# Mutating a minibinder against an HTH marR-type domain-containing protein

Target, an HTH marR-type domain-containing protein: MDGPRDRNVFGAFALMISEDIVRASSSRAPEEGPAASALALIAHKPGLSVRMLAIGVGLSHAAAVRLADRLTTQGLIESRATSTDGRVRSLYLTSAGQEASAAVLAARDEVIAEGLSILNKGEMKFLADIAERVLRARLENLEHSYRICRLCCYEGCTDCPIDAELHERGLDRA

Starting binder: MTLTEEEFQKIAEKLEESFGKMSYKLGREFQHINRKFYKNRGNEEKQKKLLKKLEELYKEFLKELKEKSQ

Structure prediction before any mutation:
């Protein structure tokens, strides 16, 4: 059976699309690196803790604190103490942060749409269905979902397969 | 932070702490309300409507919890 060719083709495709997404997202971010994902994650999960931000964007806790402080200084996010534990910081987008996050996610969506523009509606649905199967099978836990979804536009994905899989497996408990 | 946001945050934190006990439907609705609330910062009329929706969702969650507990 032909396995090596198909894996090579998929590998090239995956690298091309991933690099396009990262480049487009970063071009609209306030700085290079994980800031694009940070804004998208906070938009996705208002009230996100700094600990979960760190996990989602792949930073140490200290680096995530510094990133959050820079975004705060830029007027894009704010942090609040939780009502039950004043030492836990919860993160929220300001109005400017909402605009910045929307620009990041729009750039991401645009590059995906353009990169796949040769596909018809049926081919696109087939590709999405295959991707969903792999995502569900490879999903490890709640923390992993933050990394997978760090650049996802929740408003565009009304029936999220990651949320569904977490729920079905009893992994969506905080 | 407005009084409306303070009230919303208090209820949202309670729901977040109990998220694993919520039905899938209620959990999805909570996440939607939470996102929409902060997307509408600067529009207190819309935020007050969303606070009322969150309060109703919390009542429904408590009802579901009683029904499950026997």
């Amino acid at each position: 059976m032909d396995g090596p060719r198909d894996r090579n083709v998929f590998g090239a495709f995956a690298l091309m699309i991933s690099e396009d997404i990262v480049r487009a997202s970063s071009s609209r971010a306030p700085e290079e690196g994980p800031a694009a994902s940070a804004l998208a994650l906070i938009a996705h999960k208002p009230g996100l803790s700094v600990r979960m931000l760190a996990i989602g964007v792949g930073l140490s806790h200290a680096a995530a604190v510094r990133l959050a402080d820079r975004l705060t200084t830029q007027g894009l996010i704010e942090s609040r103490a939780t009502s039950t534990d004043g030492r836990v910081r919860s993160l929220y987008l300001t109005s400017a942060g909402q605009e910045a996050s929307a620009a990041v996610l729009a750039a991401r969506d645009e590059v995906i749409a353009e990169g796949l523009s040769i596909l018809n509606k049926g081919e696109m649905k087939f590709l999405a269905d295959i991707a969903e199967r792999v995502l569900r099978a490879r999903l490890e836990n709640l923390e992993h979902s933050y990394r997978i979804c760090r650049l996802c536009c929740y408003e565009g994905c009304t029936d999220c397969p990651i949320d569904a899989e977490l729920h079905e497996r009893g992994l969506d408990r905080a | 932070m407005t009084l409306t946001e303070e009230e919303f945050q208090k209820i949202a934190e309670k729901l977040e702490e109990s998220f694993g006990k919520m039905s899938y439907k209620l959990g999805r609705e909570f996440q939607h309300i939470n996102r929409k609330f902060y997307k509408n910062r600067g529009n207190e009329e819309k935020q007050k409507k969303l606070l009322k929706k969150l309060e109703e969702l919390y009542k429904e969650f408590l009802k579901e919890l009683k029904e499950k507990s026997q």

Every structure and effect described here is computed rather than measured, resting on how a structure prediction model rates the interface.

## 1. Tyr38 to Lys

The binder's Tyr38, in helix 2, rests against target Pro46 and Tyr92, and its backbone hydrogen-bonds to target Gln98. What happens with lysine here?

Result: A large predicted loss, so the starting design remains the baseline. The mutant has no reliable pose, but a flexible, charged side chain probably suits the two target rings poorly.

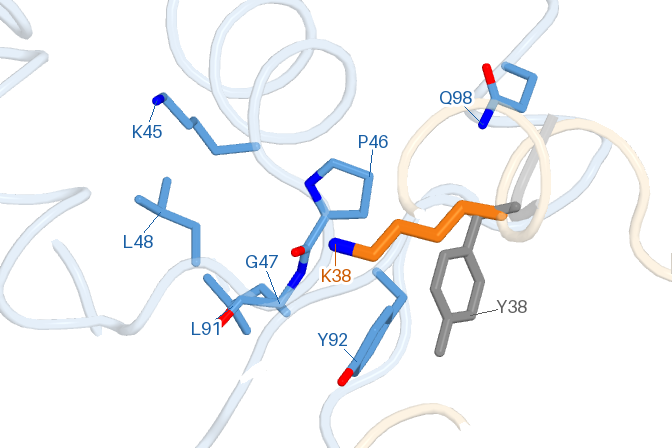
Tyr38 to Lys overlaid on the baseline pose near target Pro46, Tyr92 and Gln98, with the old side chain gray, the new one orange and target residues blue. The close-ups each come from a single predicted structure, whose polar contacts are dashed; a bond that most other predictions lack is treated as absent in the text.

## 2. Tyr38 to Lys and Arg41 to Lys

The binder's loop residue Arg41 forms a salt bridge with target Glu78, hydrogen-bonds to the target's Leu93 backbone and lies near like-charged target Arg80. How does changing both it and Tyr38 to lysine fare?

Result: Predicted binding is sharply reduced, the placement is uncertain, and the baseline stays. Tyr38 to Lys could explain this alone, so the effect of Lys41 is unknown.

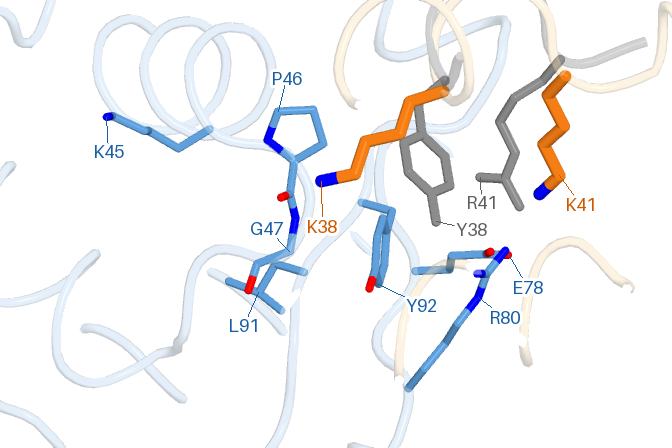
Tyr38 to Lys and Arg41 to Lys overlaid on the baseline pose, near target Pro46, Glu78, Arg80 and Tyr92.

## 3. Ser23 to His and Asn34 to Ile

The binder's loop residue Ser23 grazes target His167, while Asn34 in helix 2 touches target Pro46 and hydrogen-bonds to its backbone. What follows from replacing both?

Result: The mutant underperforms in silico, with no dependable pose, and is dropped. Isoleucine's side chain cannot hydrogen-bond, which may matter, but either mutation could be responsible.

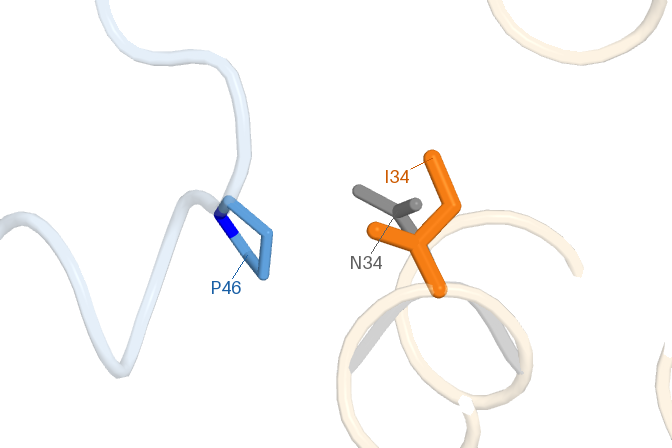
Asn34 to Ile beside target Pro46.

## 4. Gln9 to Ile

In binder helix 1, Gln9 hydrogen-bonds to the target's Arg80 and Ala81 backbone. How does isoleucine compare?

Result: A predicted gain, making this the new baseline. Ile9 nestles against target Arg80 and Tyr92, suggesting that this patch favors nonpolar contact. Binder Met1 also reaches target Tyr92, and binder Glu6 takes over from Glu5 in pairing with target Arg80.

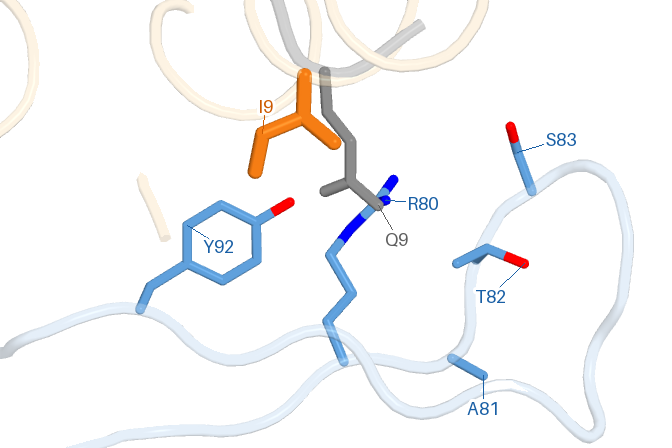
Gln9 to Ile among target Arg80, Ala81 and Tyr92.

## 5. Gly20 to Glu

Binder Gly20, in helix 1, only brushes target Asp172 and Arg173. What does an acidic side chain do here?

Result: The modelled interaction gets much weaker, so glycine stays. Glu20 finds no lasting target contact. The contacts leave the cause unclear, though the backbone may need glycine's flexibility here.

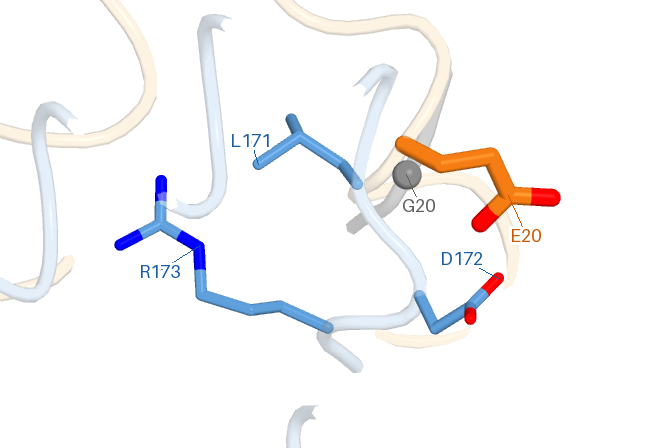
Gly20 to Glu near target Leu171, Asp172 and Arg173.

## 6. Tyr24 to Met

Tyr24, in binder helix 2, lies against target Asp163, Ala164 and His167. What is the effect of methionine?

Result: A large predicted loss, and Tyr24 is kept. The mutant cannot be placed with confidence; a flexible chain probably covers this surface less well than tyrosine's broad ring.

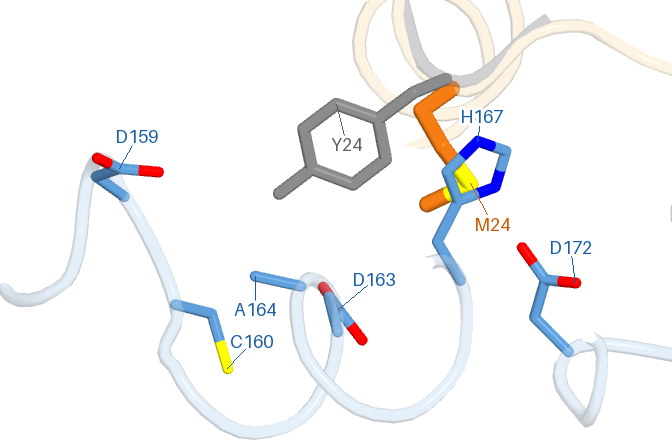
Tyr24 to Met overlaid on the baseline pose, near target Asp163, Ala164 and His167.

## 7. Arg41 to Phe

Binder Arg41 still engages the target's Glu78 and Leu93 backbone. How does an aromatic replacement perform?

Result: Predicted binding is greatly reduced, and the baseline holds. No trustworthy pose emerges, but phenylalanine's side chain can form neither a salt bridge nor that hydrogen bond, a likely cause.

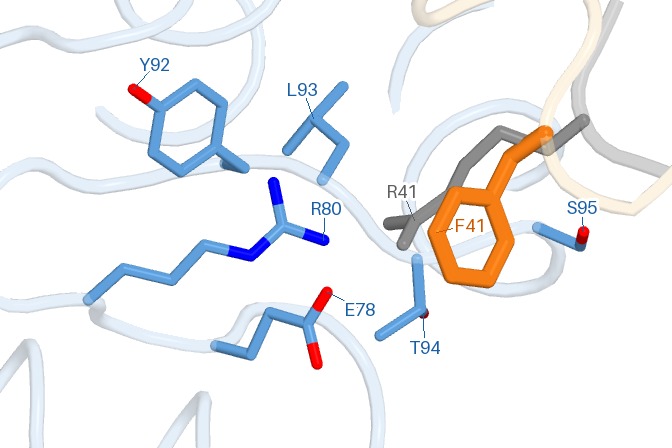
Arg41 to Phe near target Glu78, Arg80 and Leu93.

## 8. Lys10 to Glu and Gln31 to Asp

Binder Lys10, in helix 1, has no consistent target contact, and Gln31, in helix 2, skims target Lys45 and Asp163. What if both become acidic?

Result: Predicted binding is improved, and both mutations join the baseline. Asp31 forms salt bridges with target Lys45 and Arg173, despite nearby target Asp163, while Glu10 has no steady partner. Target Arg173 also gains a salt bridge with binder Glu16 and a backbone hydrogen bond with binder Gly20. These pairings plausibly help, although neither mutation is tested alone.

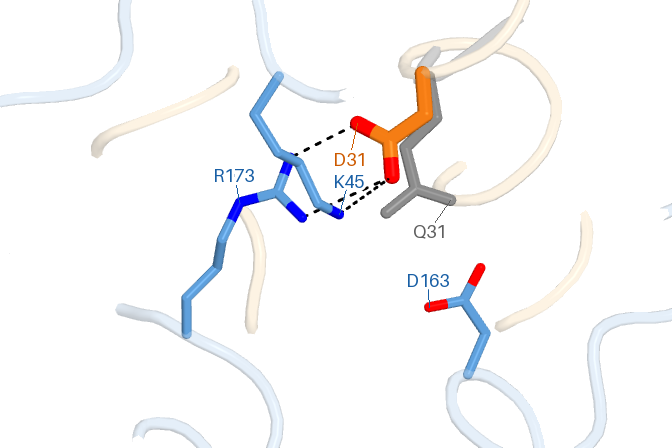
Gln31 to Asp among target Lys45, Asp163 and Arg173.

## 9. Leu3 to Glu

Leu3, early in binder helix 1, makes no regular contact with the target. What does glutamate change?

Result: Predicted binding is essentially unchanged, and the baseline keeps Leu3. Glu3 does not engage the target either, which probably explains the indifference.

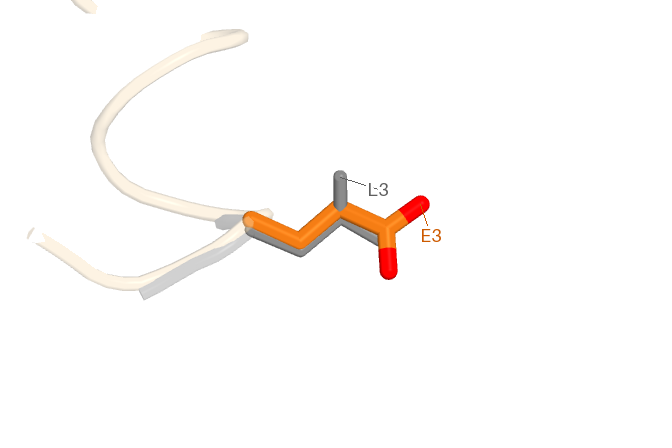
Leu3 to Glu, with no target residue close enough to draw.

## 10. Tyr38 to Trp

Binder Tyr38 still sits on target Pro46 and Tyr92, its backbone bonded to target Gln98. How does tryptophan fare?

Result: The modelled interaction gets stronger, and Trp38 enters the baseline. It keeps the same partners, and its larger ring may cover them more fully. Binder Arg41 adds a backbone hydrogen bond to target Ser95, while binder Arg35 loses contact with target Pro46.

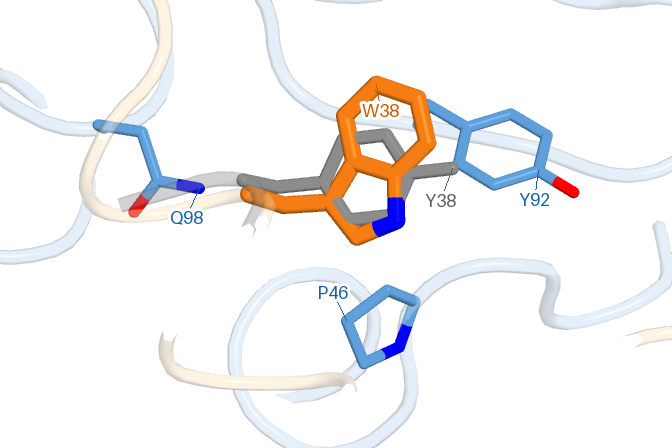
Tyr38 to Trp beside target Pro46, Tyr92 and Gln98.

## 11. Arg41 to Pro

Binder Arg41 now contacts target Glu78, Leu93, Thr94 and Ser95. What does proline do in this loop?

Result: The mutant underperforms heavily in silico and is discarded. Pro41 merely rests against target Ser95. As with phenylalanine, the missing salt bridge and hydrogen bonding are the probable cause.

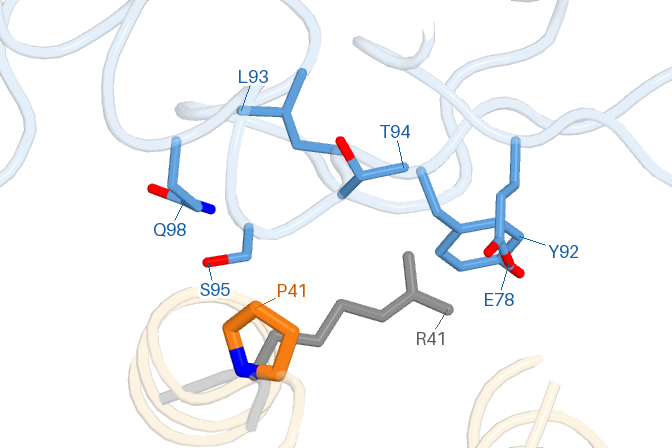
Arg41 to Pro near target Glu78, Leu93, Thr94 and Ser95.

## 12. Tyr24 to Phe and Arg28 to Met

In binder helix 2, Tyr24 covers target Asp163, Ala164 and His167, and Arg28 forms a salt bridge with that aspartate. What comes of removing the hydroxyl and the charge together?

Result: A large predicted loss, with an uncertain pose, leaves the baseline in place. Losing the salt bridge is a plausible reason, but the hydroxyl may matter too.

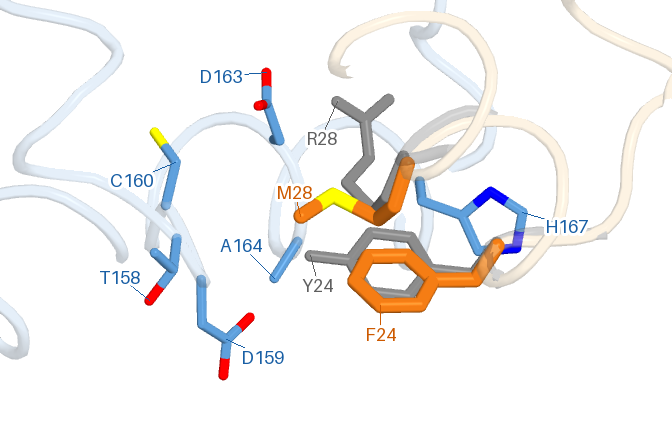
Tyr24 to Phe and Arg28 to Met overlaid on the baseline pose, near target Asp163, Ala164 and His167.

## 13. Gly20 to His and Phe30 to Gln

Binder Gly20 bonds backbone to backbone with target Arg173, which Phe30 in helix 2 only just reaches. How does the double mutant compare?

Result: The modelled interaction gets far weaker, with no convincing pose, and neither mutation is kept. The outcome echoes Gly20 to Glu and hints at a need for glycine, though Gln30 may contribute.

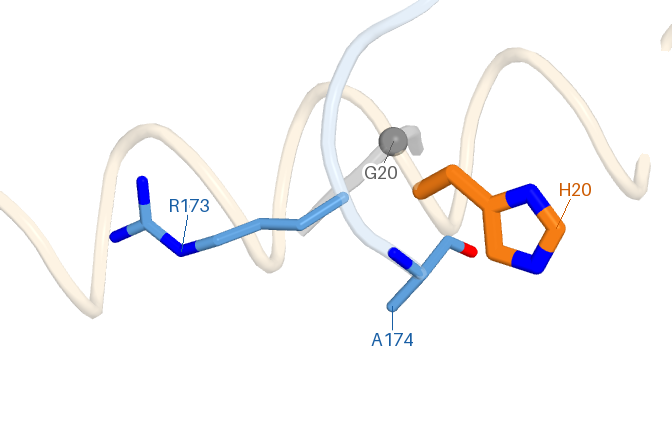
Gly20 to His overlaid on the baseline pose, near target Arg173 and Ala174.

## 14. Phe19 to Gln

Phe19, in binder helix 1, leans on target Asp172 and Arg173. What happens with a polar side chain beside these charged residues?

Result: Predicted binding is reduced, so Phe19 stays. Gln19 hardly reaches target Asp172, and binder Gly20 loses its bond to target Arg173. The ring may help hold this target loop in position.

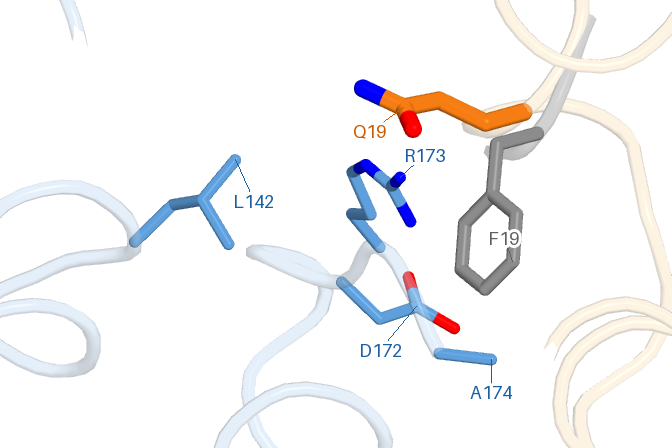
Phe19 to Gln near target Asp172, Arg173 and Ala174.

## 15. Ile9 to Glu

Binder Ile9 sits against target Arg80 and Tyr92. How does glutamate perform here?

Result: A large predicted loss, and Ile9 remains. Glu9 touches both residues and hydrogen-bonds to target Tyr92, but forms no salt bridge with target Arg80. The contacts alone do not explain the loss; partly burying a charge may be costly.

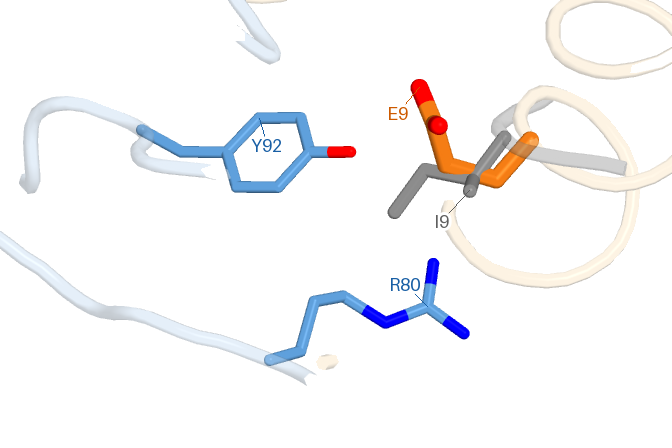
Ile9 to Glu beside target Arg80 and Tyr92.

## What this target wants from a binder

The best design carries Gln9 to Ile, Lys10 to Glu, Gln31 to Asp and Tyr38 to Trp. It far outperforms the start in silico, with a confidently predicted interface.

Final binder: MTLTEEEFIEIAEKLEESFGKMSYKLGREFDHINRKFWKNRGNEEKQKKLLKKLEELYKEFLKELKEKSQ

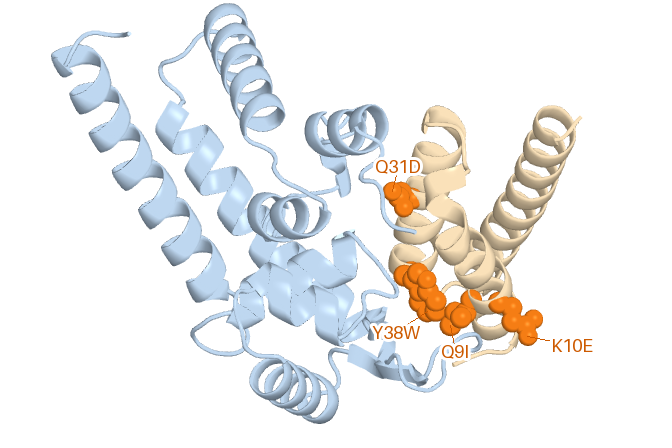
The final complex, with the target pale blue, the binder pale orange and side chains that differ from the start as orange spheres.

The predictions favor nonpolar packing around target Tyr92, with isoleucine at binder position 9 and a large aromatic residue, preferably tryptophan, at 38. They also favor arginine at binder position 41, reaching the target's Glu78 and Leu93 backbone.

Near the target's C-terminus, they favor the binder's aromatic Phe19 and Tyr24, with glycine at 20. Binder Arg28 and Asp31 complement target Asp163 and Arg173 respectively, although their support comes only from double mutants.

The predictions argue against lysine at binder position 38, glutamate at 9 or 20, replacing the rings at 19 or 24 with flexible chains, and phenylalanine or proline at 41.